Nanobody substitutions against a polymerase beta nucleotidyltransferase domain-containing protein

The target is a polymerase beta nucleotidyltransferase domain-containing protein from Eubacteriales: MEQSIVIKNLANILEQSNISYHFDASTSVFIHGIDFEMDDIDIVFMYSEREKVKEVFKDYKMSLSERVCEIGLEYFFIEVEGQQVHCLFYESSKAINQDEFNKDAEVLLIDGQKMMVQSLEFYLKYSRDKQKLKPRIREYLAQR

The starting binder is this nanobody, numbered sequentially: EVQLVESGGGLVQAGGSLRLSCVASGIDIDDAILAWYRQPPGNERDWVATIFREVIAYADSVKGRFTVSRDNAKNTLYLQMNSLEPEDTATYYCWDRGNKIWGQGTLVTVSS

Predicted starting complex, target first:
């Protein structure tokens, strides 16, 4: 299934479940309208949501959770309509402050679907830009 | 196939510095959860540092002396080691958590 359709379906499930999240990494760039092919769909969640996320997606093919205690990270993958989804959960005491969780995230409305999405400015500041998206992001921002 | 190749080890006097490199192939280091471990002679491997995206964590024993960095153009992870002590003598390994792949290791010997 196309990545854009899978993202819309994921956002619908997450919004209806009242889960705190945002699309992140290159997925955030894609949702903002810069065209390229992603490897994974990246979603960052509030750490407290991890059991709720597992329950909501229990009928999907799901990897075992991996814990990286030294950086306060738990993650797993789910397969949704042929797309791999990388679900990341950060403890505020290790990696990010929970008060800052959605500090830079934006609410977007994409084809009638509300989505929480990390900002392009955040990507410019923090990403290492493996797909060489930053020049395209700067051009995009300059034109709006 | 994922491969990690460490280099830059050698003999250095206490108080000295070394920079270790880990060249990756088959993965993009910017999206990988990468770590440095070290194995002192006759001991188990000890965690040194982990890097994922913008997040870096260090073992207490190296904090302030060691710095992890990446060069995405060279797909290379670095460990800058300053103020080296004899207790830092070990074989240093690069680790890719996602694929569970170790490098071959590079030996660091710190003489007193």
């Amino acid at each position: 299934m196309e990545q854009s359709i899978v993202i819309k379906n994921l956002a619908n499930i997450l919004e209806q479940s009242n889960i705190s999240y945002h699309f992140d990494a290159s997925t955030s760039v894609f949702i903002h309208g810069i065209d390229f092919e992603m490897d994974d769909i990246d979603i960052v969640f509030m750490y407290s949501e991890r059991e709720k996320v597992k329950e909501v997606f229990k009928d999907y093919k799901m990897s075992l959770s991996e814990r990286v205690c030294e950086i306060g990270l738990e993650y797993f993958f789910i397969e949704v309509e042929g797309q791999q989804v990388h679900c990341l959960f950060y403890e505020s005491s290790k990696a990010i402050n929970q008060d800052e969780f959605n500090k830079d995230a934006e609410v977007l409305l994409i084809d009638g679907q509300k989505m929480m999405v990390q900002s392009l400015e955040f990507y410019l500041k923090y990403s290492r830009d493996k797909q060489k998206l930053k020049p395209r992001i700067r051009e995009y921002l300059a034109q709006r | 196939e994922v491969q990690l190749v460490e280099s830059g080890g050698g003999l250095v006097q206490a108080g000295g510095s070394l920079r270790l490199s880990c060249v990756a192939s088959g993965i993009d280091i910017d999206d990988a959860i990468l770590a440095w471990y070290r194995q002192p002679p006759g001991n188990e491997r000890d965690w040194v540092a982990t890097i994922f995206r913008e997040v870096i964590a260090y073992a207490d024993s190296v904090k302030g002396r060691f710095t992890v960095s990446r060069d995405n153009a060279k797909n290379t992870l670095y460990l800058q080691m300053n103020s080296l002590e004899p207790e830092d003598t070990a074989t240093y390994y690069c680790w890719d958590r996602g694929n569970k792949i170790w490098g071959q290791g590079t030996l660091v010997t710190v003489s007193s």

None of these binders has been made or assayed; all structures and binding effects are computed.

The first variant changes binder R to H at position 53, in CDR2, and R to T at position 97, in CDR3. Predicted binding falls relative to the start, which remains the running best. R53 forms a salt bridge with target D42, while R97 lies against target V68 and hydrogen-bonds to the backbone of target R67. The shorter, largely uncharged replacements probably cannot do the same, but the variant has no reliable modelled placement to confirm this.

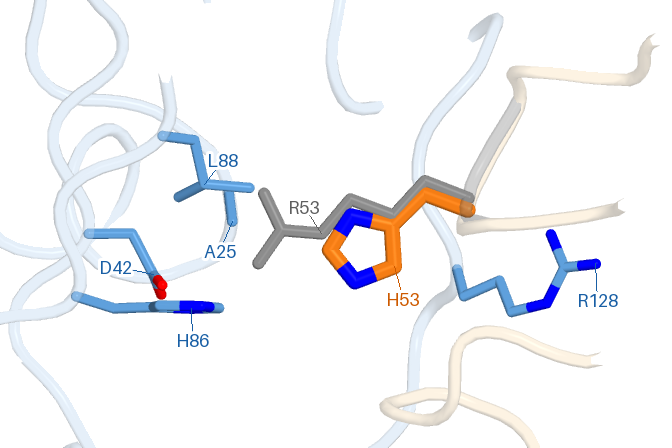
R to H at position 53, with the old side chain gray, the new one orange and target residues, including D42 and H86, blue. Here and below, any dashes link polar atoms that lie close in one sampled model; the text follows the consensus of the predictions, so the two can differ.

The variant with I to M at position 33, in CDR1, and F to M at position 52, in CDR2, is predicted to bind far worse. I33 touches target V68 and Y75, and F52 covers target I71, L73 and L88. The new complex is uncertain, but since methionine is also hydrophobic, shape may matter as well as hydrophobicity.

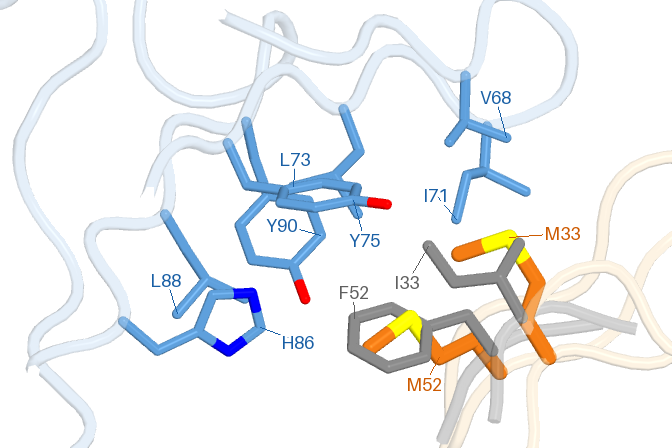
I to M at position 33 and F to M at position 52, with target V68, I71, L73, Y75 and L88.

With V to L at position 55, in CDR2, and N to S at position 99, in CDR3, computed binding is judged better, and this variant becomes the running best. V55 touches only target I71, whereas the longer leucine also reaches target Y90 and A95. Position 99 makes no lasting contact in either form, so leucine is the likelier contributor, although it is not tested alone. Nearby, binder E54 gains a hydrogen bond to target Y90, and binder A57 meets I71 as F52 leaves it.

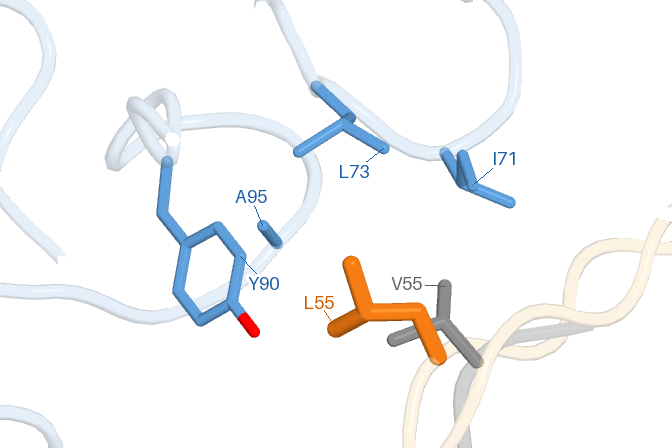
V to L at position 55, with target I71, Y90 and A95.

After D to S at position 30, in CDR1, and F to L at position 52, predicted binding drops steeply from the running best. D30 rests against target R128, and F52 against target L73 and L88. The model cannot place this variant with confidence, so the missing charge and the missing ring are both possible causes.

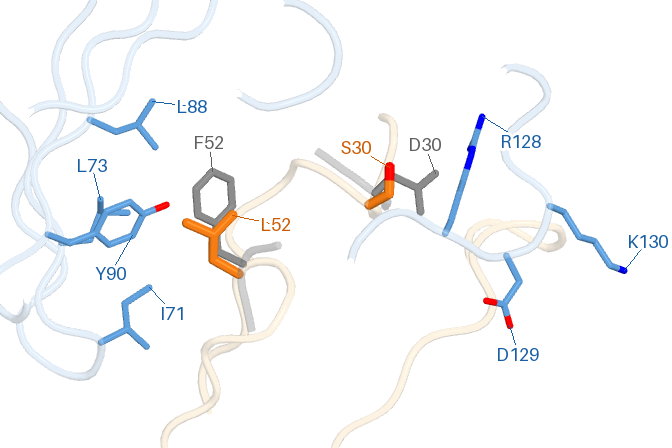
D to S at position 30 and F to L at position 52, with target L73, L88 and R128.

The variant with D to E at position 28, in CDR1, and T to K at position 50, in CDR2, is expected to bind far worse. E28 still touches target K130 but loses the salt bridge to it. K50 gains a salt bridge with target E70, giving up threonine's hydrogen bond to E70 and its contact with target I71. A new charge pair apparently need not repay the contacts lost with it.

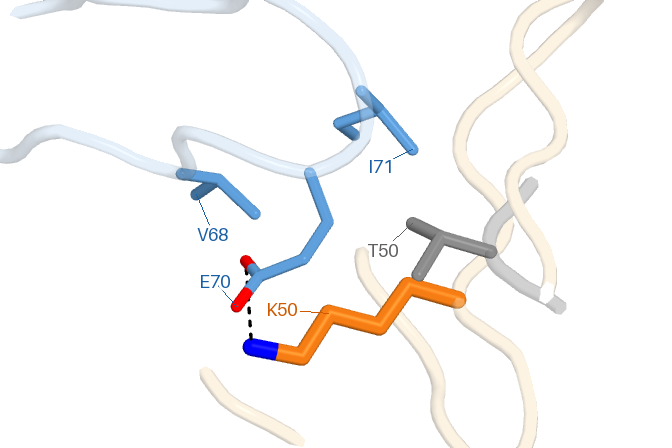
T to K at position 50, with target V68, E70 and I71.

Combining F to V at position 52 with R to N at position 53 gives predicted binding far worse than the running best. No dependable structure emerges. Valine is plausibly too small to cover target L73 and L88, and neutral asparagine cannot replace the salt bridge with target D42.

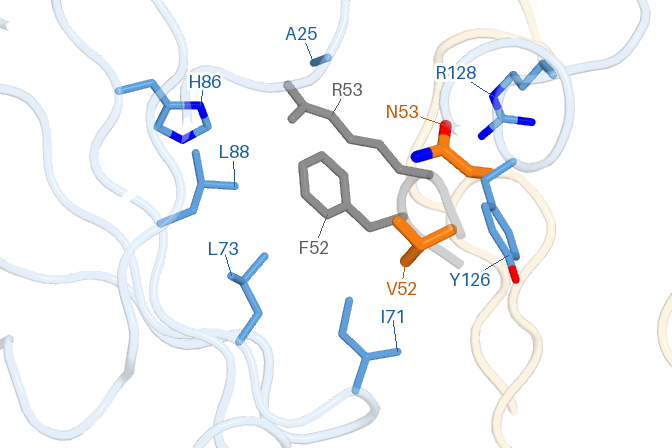
F to V at position 52 and R to N at position 53, with target A25, L73 and L88.

With R to Y at position 97 and G to Y at position 98, both in CDR3, modelled binding rises, and both substitutions join the running best. Y97 keeps the contact with target V68 and trades the hydrogen bond to the target R67 backbone for one to target E70. Glycine 98 has no stable contact, but Y98 lies against target Y75, F77 and H86 and hydrogen-bonds to H86. Covering this aromatic patch is a likely benefit, though the share of each substitution is unknown.

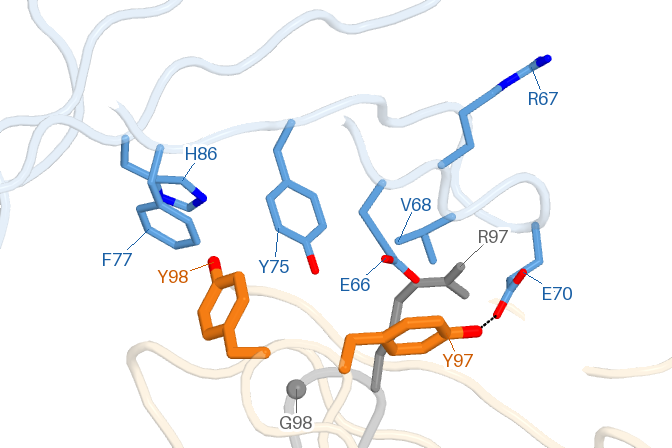
R to Y at position 97 and G to Y at position 98, with target V68, E70, Y75, F77 and H86.

The variant with D to E at position 31, in CDR1, and Y to F at position 98 is predicted to bind better and becomes the running best. F98 keeps the aromatic contacts without the hydrogen bond to target H86, suggesting that the hydroxyl is dispensable. Position 31 loses a salt bridge with target K130 and exchanges one like-charged neighbour, target D39, for another, D42, which hardly explains a gain. The benefit may lie elsewhere: binder I33 now reaches target L73, binder F52 reaches target Y90, and binder R53 adds a salt bridge with target D24.

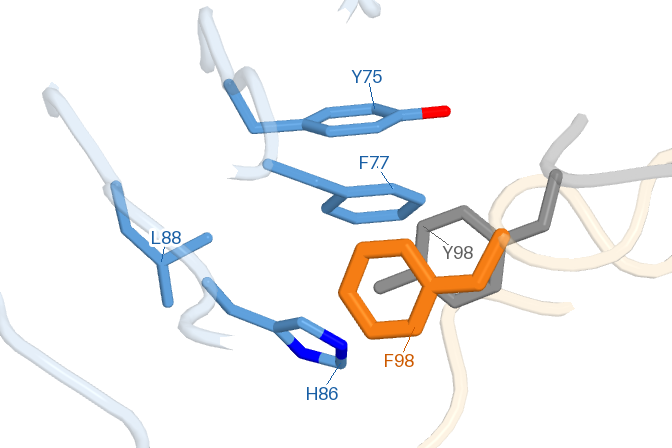
Y to F at position 98, with target Y75, F77 and H86.

Against the running best, D to E at position 30 with F to Y at position 98 is computed to bind worse. D30 here forms a salt bridge with target R128, whereas the longer E30 hydrogen-bonds to target Q131 instead. Y98 restores the hydrogen bond to target H86, so either that bond fails to offset the lost charge pair or the hydroxyl carries its own cost.

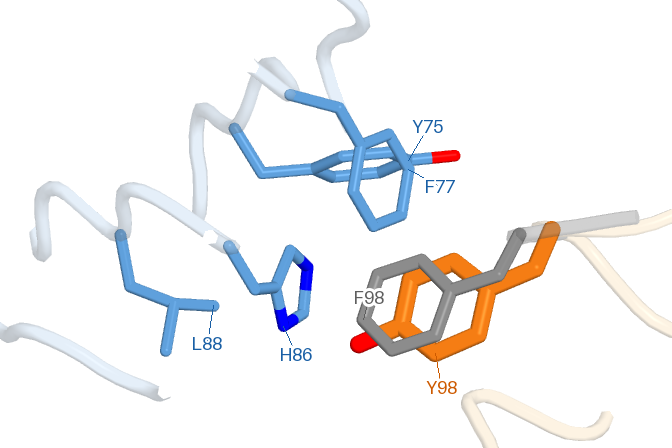
F to Y at position 98, with target Y75, F77 and H86.

Following F to Q at position 98 and K to L at position 100, also in CDR3, predicted binding falls sharply. Polar Q98 only grazes target Y75 and leaves target F77 and H86, while L100 cannot keep lysine's salt bridge with target E66. Losing both kinds of anchor may loosen the wider interface, since binder F52 and R53 also part from target Y90 and D24, respectively.

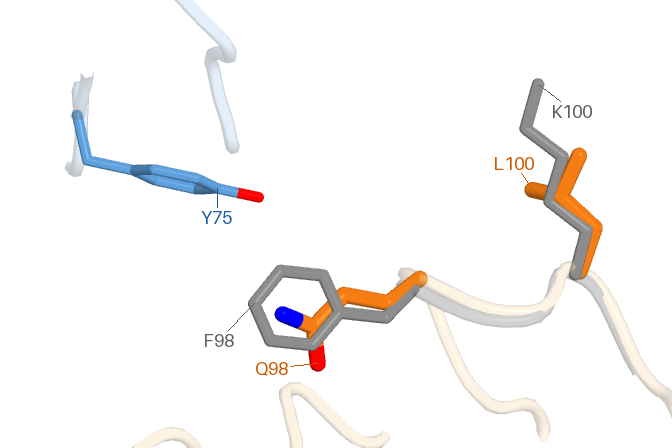
F to Q at position 98 and K to L at position 100, with target Y75 and the old binder laid onto the new pose.

The variant with E to P at position 31 and F to Y at position 98 binds far worse in the model. P31 removes the like charge near target D42 and merely brushes target K130, while Y98 still covers the aromatic patch. Binder I33 loses target L73 and binder F52 loses target Y90, perhaps because proline constrains CDR1, although tyrosine may contribute too.

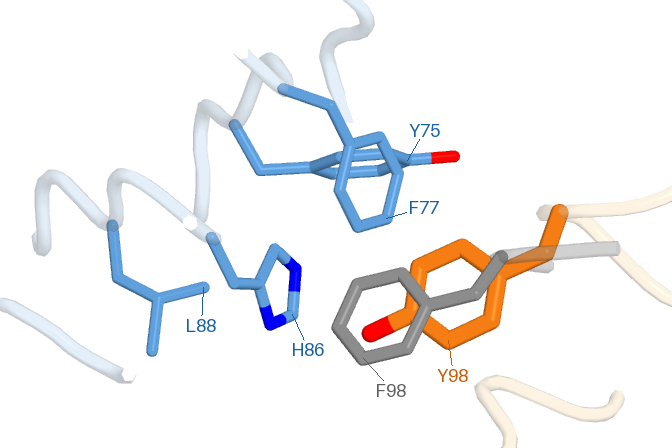
F to Y at position 98, beside target Y75, F77, H86 and L88.

For I to P at position 33 with F to P at position 98, predicted binding is judged far worse. P33 keeps target V68 and Y75 but loses L73, and P98 retains only target Y75. Hydrogen bonds also vanish from binder W47 and T50 to target E70, and between binder Y97 and target Y75, suggesting that the prolines disturb the fit beyond their own sites.

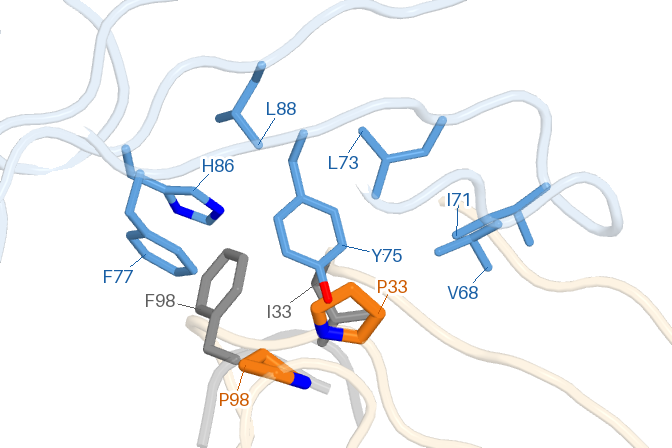
I to P at position 33 and F to P at position 98, with target V68, L73, Y75, F77 and H86.

Modelled binding moves downward after E to L at position 31 and F to Y at position 52. L31 sheds the like charge near target D42 but only skims target D39 and K130. Y52 holds target I71 and L73 while losing L88 and Y90, so its hydroxyl may fit this hydrophobic surface poorly.

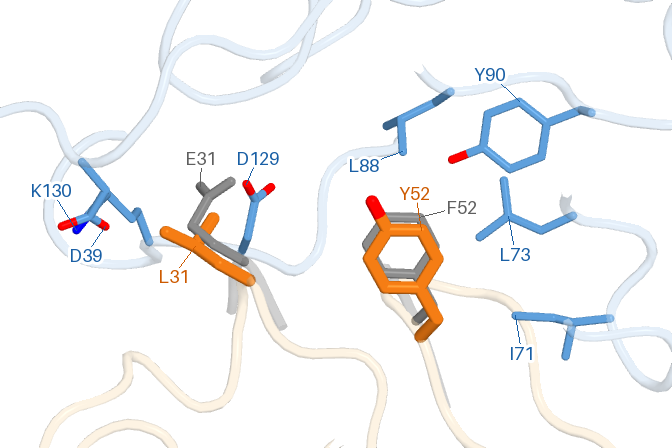
E to L at position 31 and F to Y at position 52, with target D39, L73, L88, Y90 and K130.

The variant with R to W at position 53 and A to F at position 57, in CDR2, is predicted to bind far worse. Tryptophan spreads over target D24, A25, D42, V44 and L88 but forfeits the salt bridges to the aspartates. Position 57 shifts from target E70 to I71, which binder L55 no longer touches. Added bulk seems a poor exchange for matched charge and existing packing.

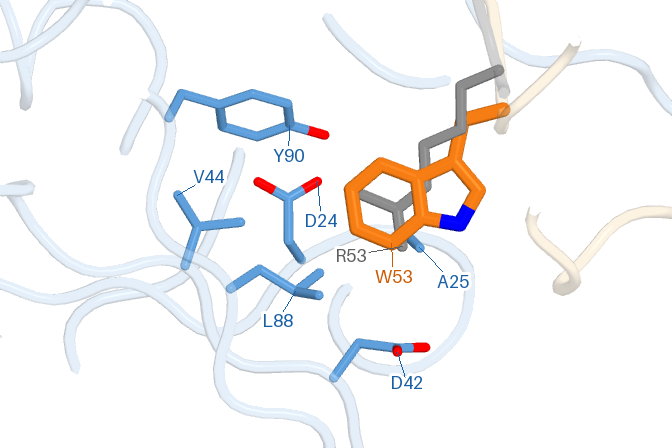
R to W at position 53, with target D24, A25, D42, V44 and L88.

Compared with the running best, E to V at position 54, in CDR2, with F to L at position 98 has worse computed binding. V54 settles against target Y126, which E54 only brushes, and L98 reaches the same target residues as F98. The contacts do not explain the decline, though leucine may suit aromatic neighbours less well than a ring does.

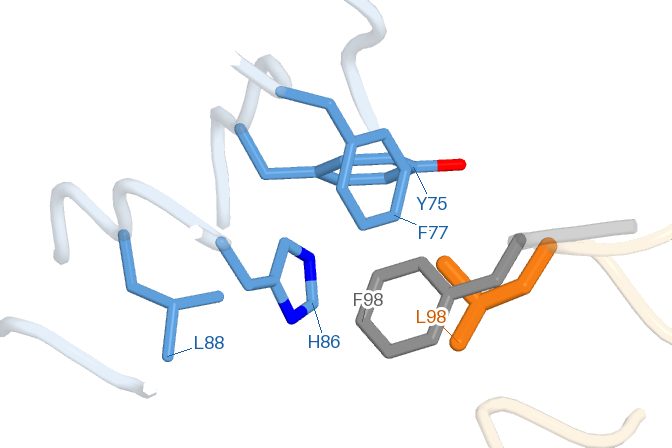
F to L at position 98, with target Y75, F77 and H86.

After R to Q at position 53 and Y to F at position 97, predicted binding declines. Q53 replaces the salt bridges to target D24 and D42 with glancing contacts at target A25, Y90 and R128. F97 keeps target V68 and the backbone hydrogen bond with target Y75, but lacks the hydroxyl that bonds to target E70. Either polar loss could be responsible.

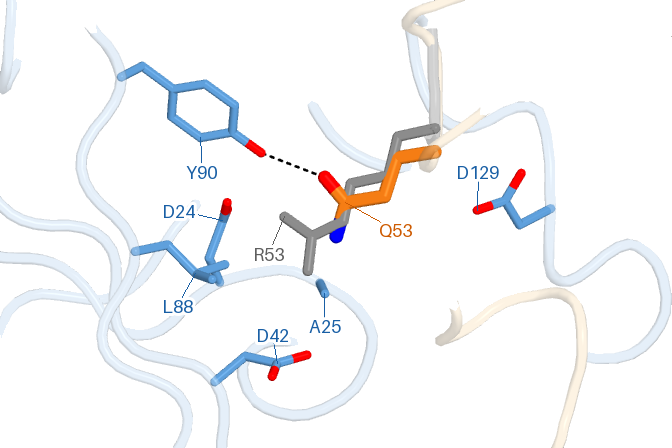
R to Q at position 53, with target D24, A25, D42 and Y90.

The variant with D to N at position 28 and D to R at position 30 is expected to bind worse. D28 and D30 form salt bridges with target K132 and R128, respectively. N28 scarcely reaches target D39 and Q131, and R30 rests against Q131. This basic target loop probably prefers acidic partners.

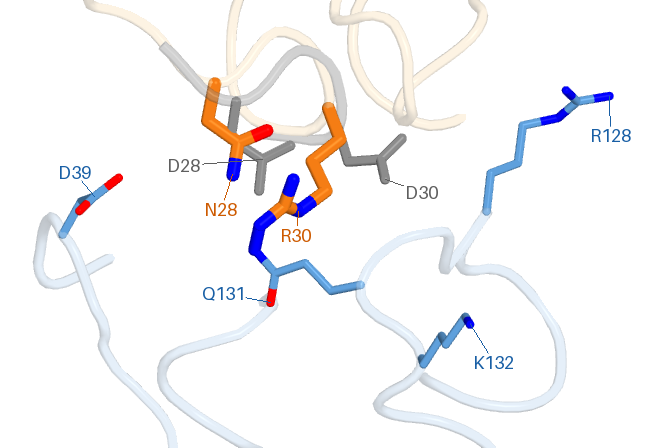
D to N at position 28 and D to R at position 30, with target R128, Q131 and K132.

The overall best design carries E31, L55, Y97, F98 and S99, and is predicted to bind far better than the start, with a confidently modelled interface: EVQLVESGGGLVQAGGSLRLSCVASGIDIDEAILAWYRQPPGNERDWVATIFRELIAYADSVKGRFTVSRDNAKNTLYLQMNSLEPEDTATYYCWDYFSKIWGQGTLVTVSS

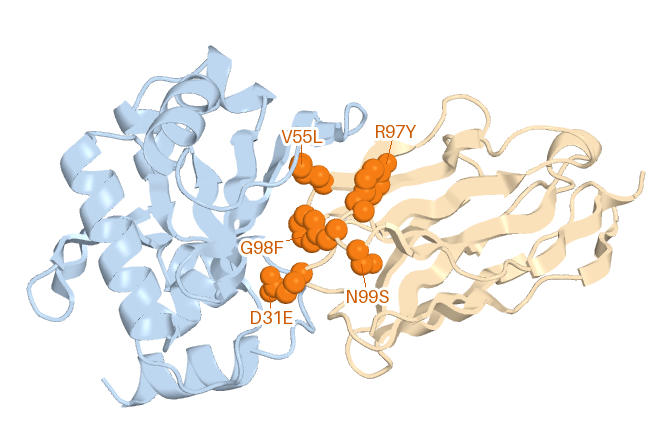
The final complex, with the target pale blue, the binder pale orange and side chains that differ from the start as orange spheres.

The predictions favor a closely fitted hydrophobic centre. Binder I33, F52 and L55 cover the surface formed by target V68, I71, L73, Y75, L88 and Y90. A ring at binder position 98, phenylalanine in the best design, meets target Y75, F77 and H86. Beside these, binder T50, Y97 and framework W47 offer hydrogen bonds to target E70.

Around this centre, the predictions favor complementary charge: binder R53 for target D24 and D42, binder K100 for target E66, and binder D28 and D30 for target K132 and R128. Because the substitutions come in pairs, these individual preferences remain inferences. They argue against replacing F52, removing those charges, putting lysine at position 50, giving up the ring at position 98, or placing proline in the contacting loops.